Mutating a minibinder against an antibiotic biosynthesis monooxygenase

We started with a 94-residue minibinder, modelled with its strands paired against those of an antibiotic biosynthesis monooxygenase from Actinomycetes.

The target, possibly a single domain of the enzyme: MICASKEEAEIVERHLPRHIELTRAEPGCLHFEVLPTPGGRVWTVEERFVDGAAFGAHQRRVEHSEWGQVTAGIERSYTVEKSARFEGAR

The starting design: SIKLTLEDEMTLEEFREDALKNYGISEENFEKILEAIKGYLVVSVSYTLVKLGDNYYLIVKVEIEDKDGNESEPELNFPISKEDYEKIKKYYLF

Here is the predicted structure of the unmutated complex.
Amino acid sequence: MICASKEEAEIVERHLPRHIELTRAEPGCLHFEVLPTPGGRVWTVEERFVDGAAFGAHQRRVEHSEWGQVTAGIERSYTVEKSARFEGAR
Amino acid sequence: SIKLTLEDEMTLEEFREDALKNYGISEENFEKILEAIKGYLVVSVSYTLVKLGDNYYLIVKVEIEDKDGNESEPELNFPISKEDYEKIKKYYLF
């Protein structure tokens, strides 16, 4: 999460603790870690969910949450990692 | 950045459907991915969205292992439209 201003960073700091608490309580959430970086405007997030259905439920909760509403305008940069087990074709 | 991991393991067919349907990767570009992973065990697939000025990219990084257990992460960079970039980004809230 990449804040463009001190005002955006203050919103994140105020609302983040409850968002973490609620996310970690979700049945399919395996890991949810949010760490500030030096400068106080960027947070790194690592999140793991048991499957796509669990992540989908999380997405719906976030969309309708206070966190989702007050942070909707704040820039996010995503990497999505999906587990696999298969051999590449010959 | 925000790193999301889904722990359920994809098959090759599930990977193909996900790449083509959810990330807008063309069949031609998917064949490039298949060539890069040919003969290896695939253990994860990572998608990263990148915006550089007015240009948009999808980076696909694949974690693979050979028969001896040596690991590598081939990375393919595909230009994408702004429309596809915004569509993919919209589905990932944290």

The binder's first strand lay between two target strands, hydrogen bonding to the backbone around E47 on one side and E81 on the other. Its second strand followed the target from V80 to G88, and its last helix and tail sat near the target's F55, Q59 and Y78.

Every structure and outcome here was computed, so each verdict came from a predicted interface and none from a bench measurement. Each step mutated the parent, meaning the best design up to that point.

Step 1. We began with L12E, in the binder's first helix, where the leucine rested against the target's F86. Predicted binding was essentially unchanged. The glutamate still touched F86, perhaps through the carbon stem of its side chain, so this contact did not seem to need a fully hydrophobic residue. We kept the starting design.

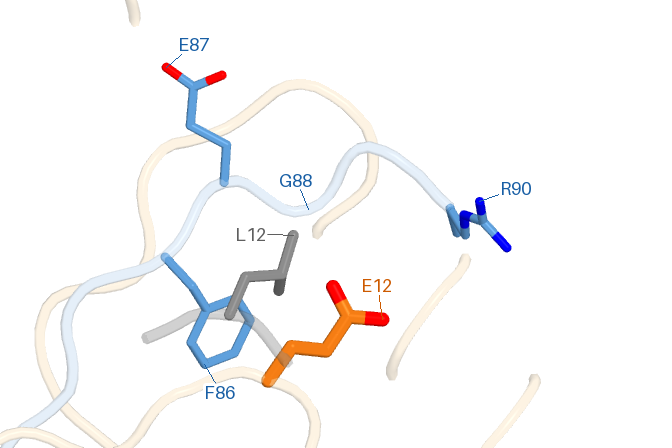
L12E near the target's F86, with the old side chain in gray, the new one in orange and target residues in blue. These views use one predicted model apiece and draw its polar contacts as dashes; some don't hold up in repeat predictions, and the text doesn't count them.

Step 2. Next came Y23F and L52I together. The tyrosine, in the first helix, only grazed the target's V80 and K82, and the leucine, in the second strand, had no consistent target contact. The pair was predicted to boost binding, and both mutations were carried forward. F23 now packed against V80, while I52 stayed off the interface. Shedding the hydroxyl may have let the ring settle on a nonpolar neighbor, though neither mutation was tested alone.

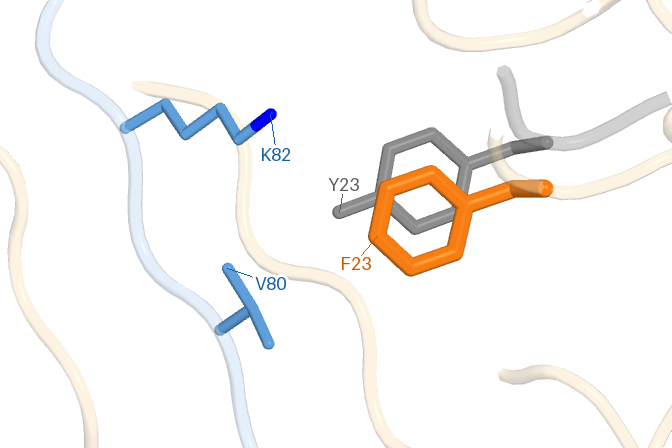
Y23F beside the target's V80 and K82.

Step 3. T11L changed a loop residue that brushed the target's F86, and V45Y changed a second-strand residue whose backbone paired with the target's K82. This variant was expected to be a far weaker binder, and no reliable bound structure emerged. A bulky ring may have crowded the strand pairing, but T11L could also have been responsible.

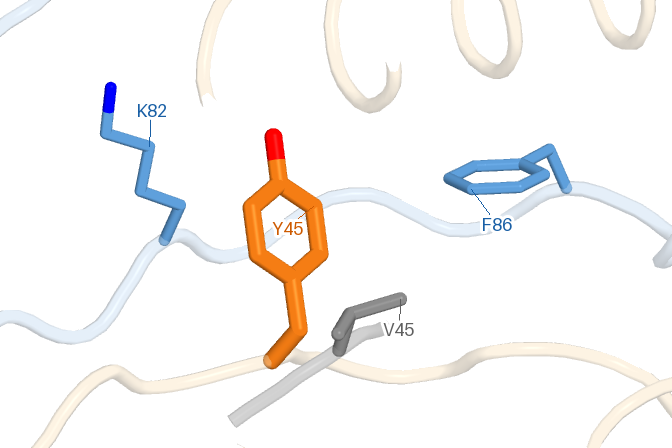
V45Y with the target's K82 and F86.

Step 4. We then combined L12I and D18E in the first helix. The leucine touched the target's F86, and the aspartate formed a salt bridge with its K82. Conservative as they looked, the mutations were predicted to diminish binding sharply. Both new residues kept those contacts, but the binder's E9 lost its packing on the target's R85, and M10 lost its backbone bond there. A branched or longer side chain may have shifted the neighboring loop.

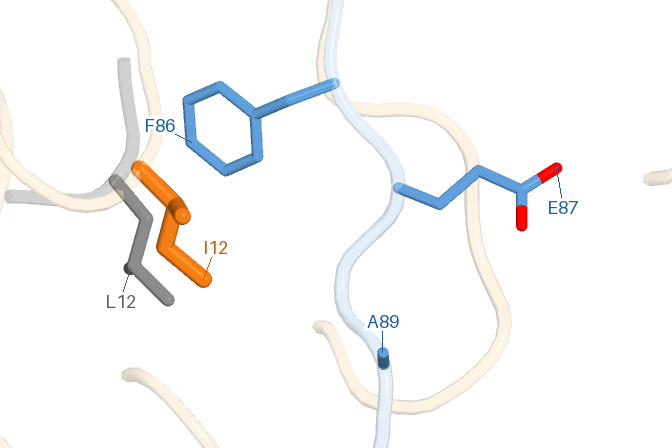
L12I near the target's F86, E87 and A89.

Step 5. Y92F removed a hydroxyl in the last helix, where the tyrosine lay against the target's F55, Y78 and V80 and bonded to Y78 through its backbone. The result was expected to be a much weaker binder. Phenylalanine retained all of this, although elsewhere the binder's F23 left V80 and its D8 lost a hydrogen bond to the target's G52. The local contacts did not explain so large a drop.

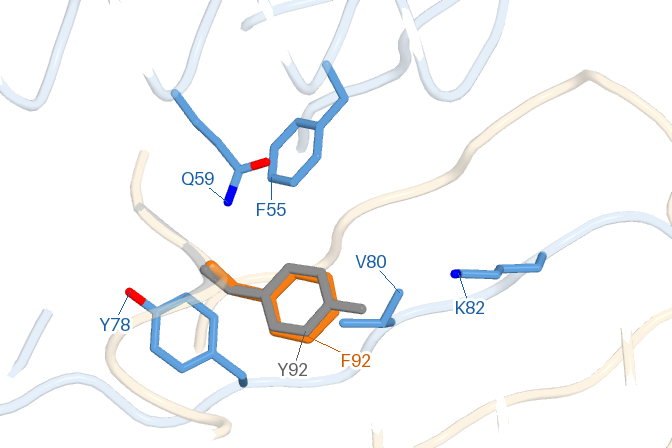
Y92F among the target's F55, Y78 and V80.

Step 6. L4K altered the middle of the first strand, where the leucine nestled among the target's E47, F49, F55 and V80. It was predicted to diminish binding greatly. The lysine formed a salt bridge with E47 and a hydrogen bond to the target's Q59, but lost F49. Those polar gains probably could not repay the cost of burying a charge in a largely hydrophobic pocket.

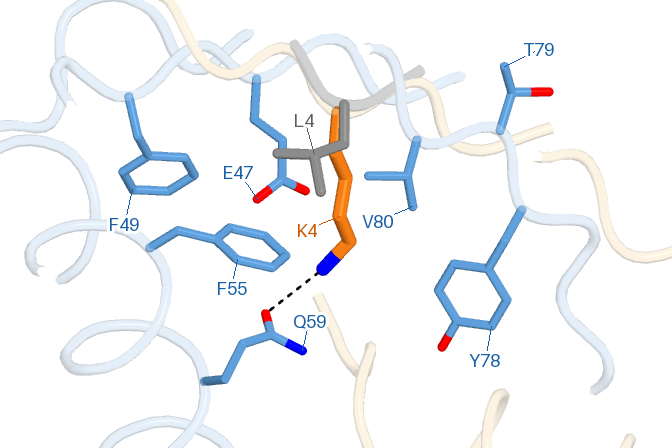
L4K among the target's E47, F49, F55 and Q59.

Step 7. With Y85T we returned to the last helix, where the tyrosine hydrogen bonded to the target's E75. A much weaker binder was expected from this mutation. Threonine made no lasting target contact, presumably being too short to reach. Losing the large ring may also have loosened the binder's own packing.

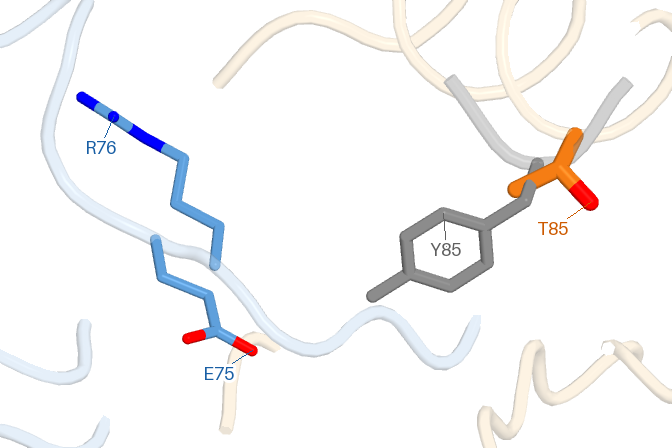
Y85T near the target's E75 and R76.

Step 8. L6P came at the end of the first strand. The leucine packed against the target's F55 and K82, and its backbone paired with E81 and S83. Proline was predicted to diminish binding severely, and the complex could not be modelled with confidence. Proline has no amide hydrogen to donate and restricts the backbone, so it probably broke the strand pairing.

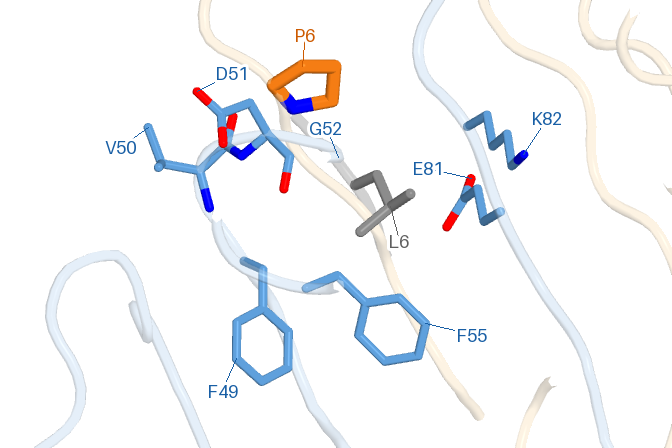
L6P laid onto the parent's pose, near the target's F55, E81 and K82.

Step 9. L6I replaced the same leucine, again against the target's F55 and K82. This variant was expected to be a stronger binder, and it became the parent. Isoleucine kept the strand pairing and that packing, and added contact with the target's D51. Side chains branched at the beta carbon favor strands, which may have steadied this segment while keeping it nonpolar.

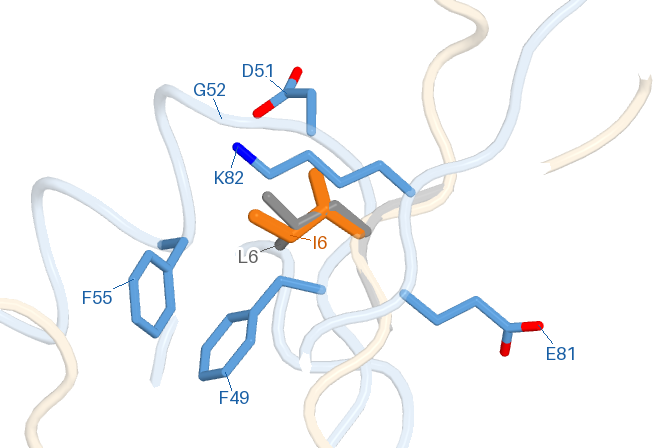
L6I beside the target's D51, F55 and K82.

Step 10. We revisited Y92F on the new parent, where the tyrosine still lay against the target's F55, Y78 and V80. Again it was predicted to diminish binding, plainly but less steeply. The ring's contacts survived, while the binder's T5 lost a hydrogen bond to the target's E81. The repeat suggested that the hydroxyl mattered, without showing how.

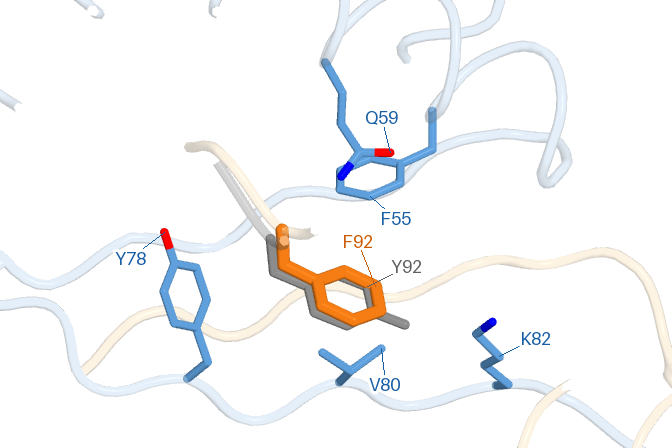
Y92F with the target's F55, Q59, Y78 and V80.

Step 11. L12E also returned, with the leucine still on the target's F86. Predicted binding hardly moved, so the parent stayed. Glutamate again preserved the contact, which suggested that the position tolerated a charge.

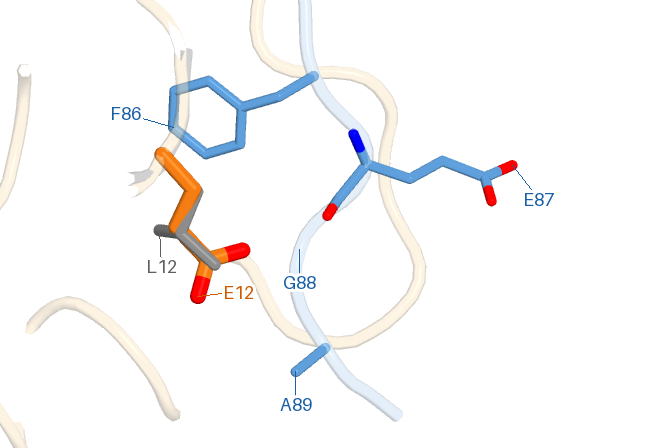
L12E near the target's F86, E87 and G88.

Step 12. Y91K changed a residue in the last helix whose backbone hydrogen bonded to the target's Q59. The variant was expected to bind about as well as the parent, and was not adopted. Lysine made the same bond, probably because a main-chain contact asks little of the side chain.

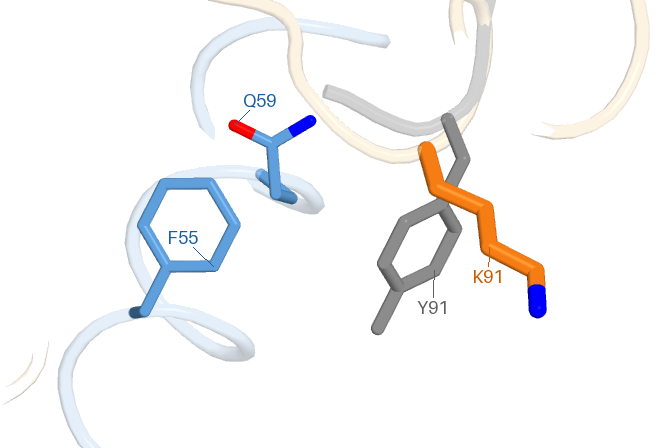
Y91K near the target's F55 and Q59.

Step 13. We paired L4F with K38E. The leucine filled the pocket formed by the target's E47, F49, F55 and V80, while the lysine, in a loop, sat against the like-charged target R90. Together they were predicted to diminish binding. E38 gained a salt bridge with R90, but F4 traded the target's F49 for Y78, as lysine had at that position. The ring may have fitted the pocket poorly, though the two effects could not be separated.

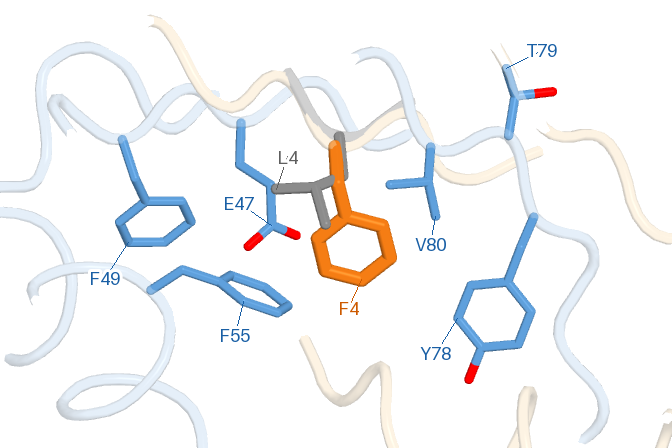
L4F among the target's E47, F49, F55 and Y78.

Step 14. I6R replaced the isoleucine that packed against the target's D51, F55 and K82. The variant was expected to be a far weaker binder, with no dependable placement on the target. Despite the nearby aspartate, a long, charged side chain probably suited neither the ring of F55 nor the positive K82.

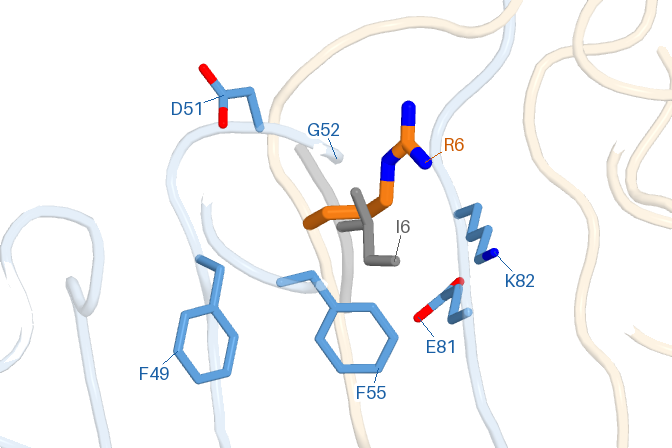
I6R near the target's D51, F55 and K82.

Step 15. F94H changed the binder's last residue, whose ring lay among the target's M1, F32, V45, W67 and R76. It was predicted to boost binding, and we carried it forward. Histidine sat in a different spot, hydrogen bonding to the target's E47 and packing against F55, H58 and Y78. A ring that could both pack and donate a hydrogen bond probably suited this mixed polar and aromatic patch. Farther away, the binder's E35 gained a salt bridge with the target's R90.

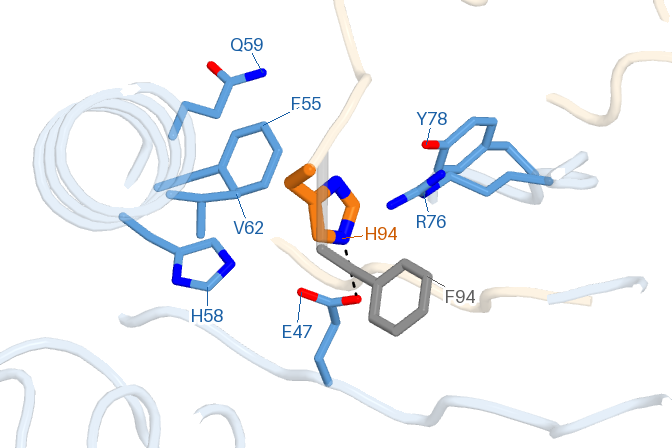
F94H among the target's E47, F55, H58 and Y78.

Step 16. E7I was combined with D18E. The glutamate, just past the first strand, formed a salt bridge with the target's R48, and the aspartate formed one with its K82. A large fall in binding was predicted. I7 packed against the target's L30, R48 and V50 but could not pair charges, while E18 kept its bridge. The binder's M10 lost its backbone bond to the target's R85, as in step 4. That cast suspicion on the shared D18E, although the lost R48 bridge was also a plausible cause.

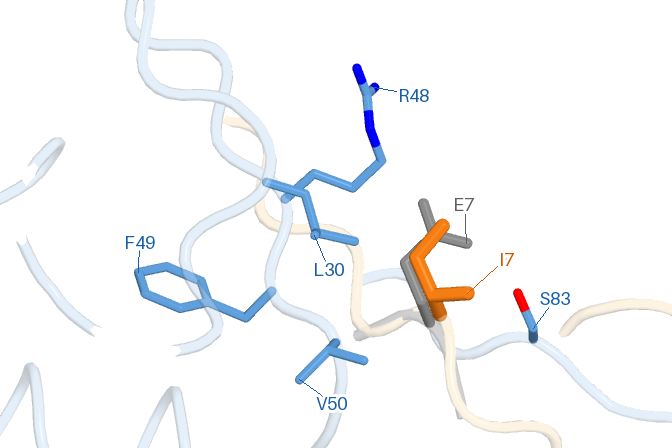
E7I beside the target's L30, R48 and V50.

Step 17. Y47A trimmed a second-strand residue whose backbone paired with the target's V80. The variant was expected to be a weaker binder. Alanine kept that pairing, but the binder's T5 lost contact with the target's E81, and D18 lost its packing on K82. The tyrosine may have supported the binder's fold and so positioned other interface residues.

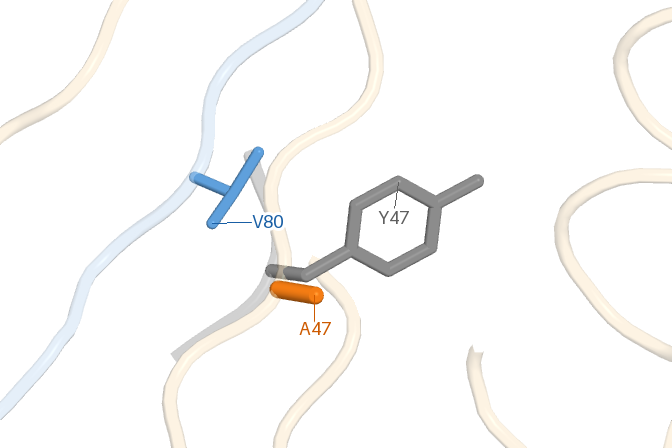
Y47A opposite the target's V80.

Step 18. E35A, in the second helix, replaced the glutamate that formed a salt bridge with the target's R90. Predicted binding stayed about level, and we kept the parent. Alanine had no persistent target contact, so this bridge to the target's presumably flexible tail seemed to contribute little.

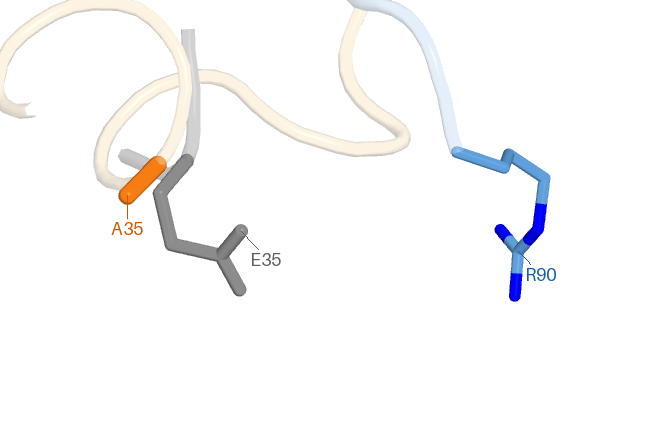
E35A near the target's R90.

The best design was the one from step 15, carrying L6I, Y23F, L52I and F94H. Its interface was modelled with confidence, and it was expected to be a far stronger binder than the starting design.

Its sequence: SIKLTIEDEMTLEEFREDALKNFGISEENFEKILEAIKGYLVVSVSYTLVKIGDNYYLIVKVEIEDKDGNESEPELNFPISKEDYEKIKKYYLH

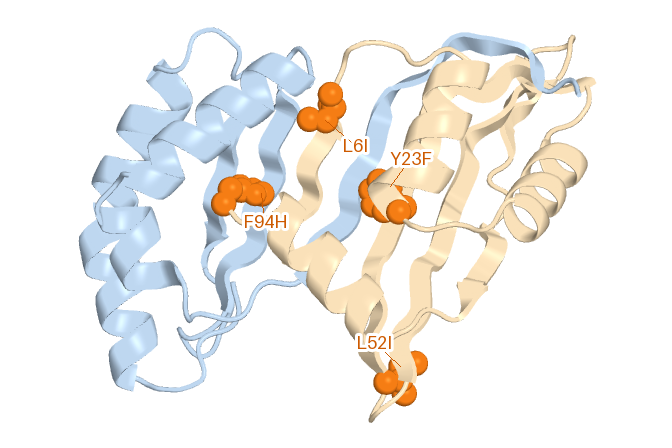
The final complex, with the target in pale blue, the binder in pale orange and the side chains that differ from the start as orange spheres.

What did this target want? The predictions favored extended backbone pairing through the binder's first two strands, with nonpolar, aliphatic side chains facing the target's F55: leucine at binder position 4 and isoleucine at 6. They favored histidine at 94, beside the target's E47, and tyrosine at both 85 and 92. In the final model, Y92 also hydrogen bonded to the target's K82, a possible role for its hydroxyl. The binder's Y47 seemed useful as structural support.

Evidence from paired mutations was less certain, but supported phenylalanine at binder position 23, against the target's V80, and keeping the binder's E7 and D18, opposite R48 and K82. Binder positions 12, 35 and 91 tolerated glutamate, alanine and lysine, respectively. The predictions argued against a positive charge at 4 or 6, proline at 6 and, more tentatively, bulky rings at 4 or 45. Neither variant that gained a salt bridge while altering the hydrophobic fit at position 4 came out ahead.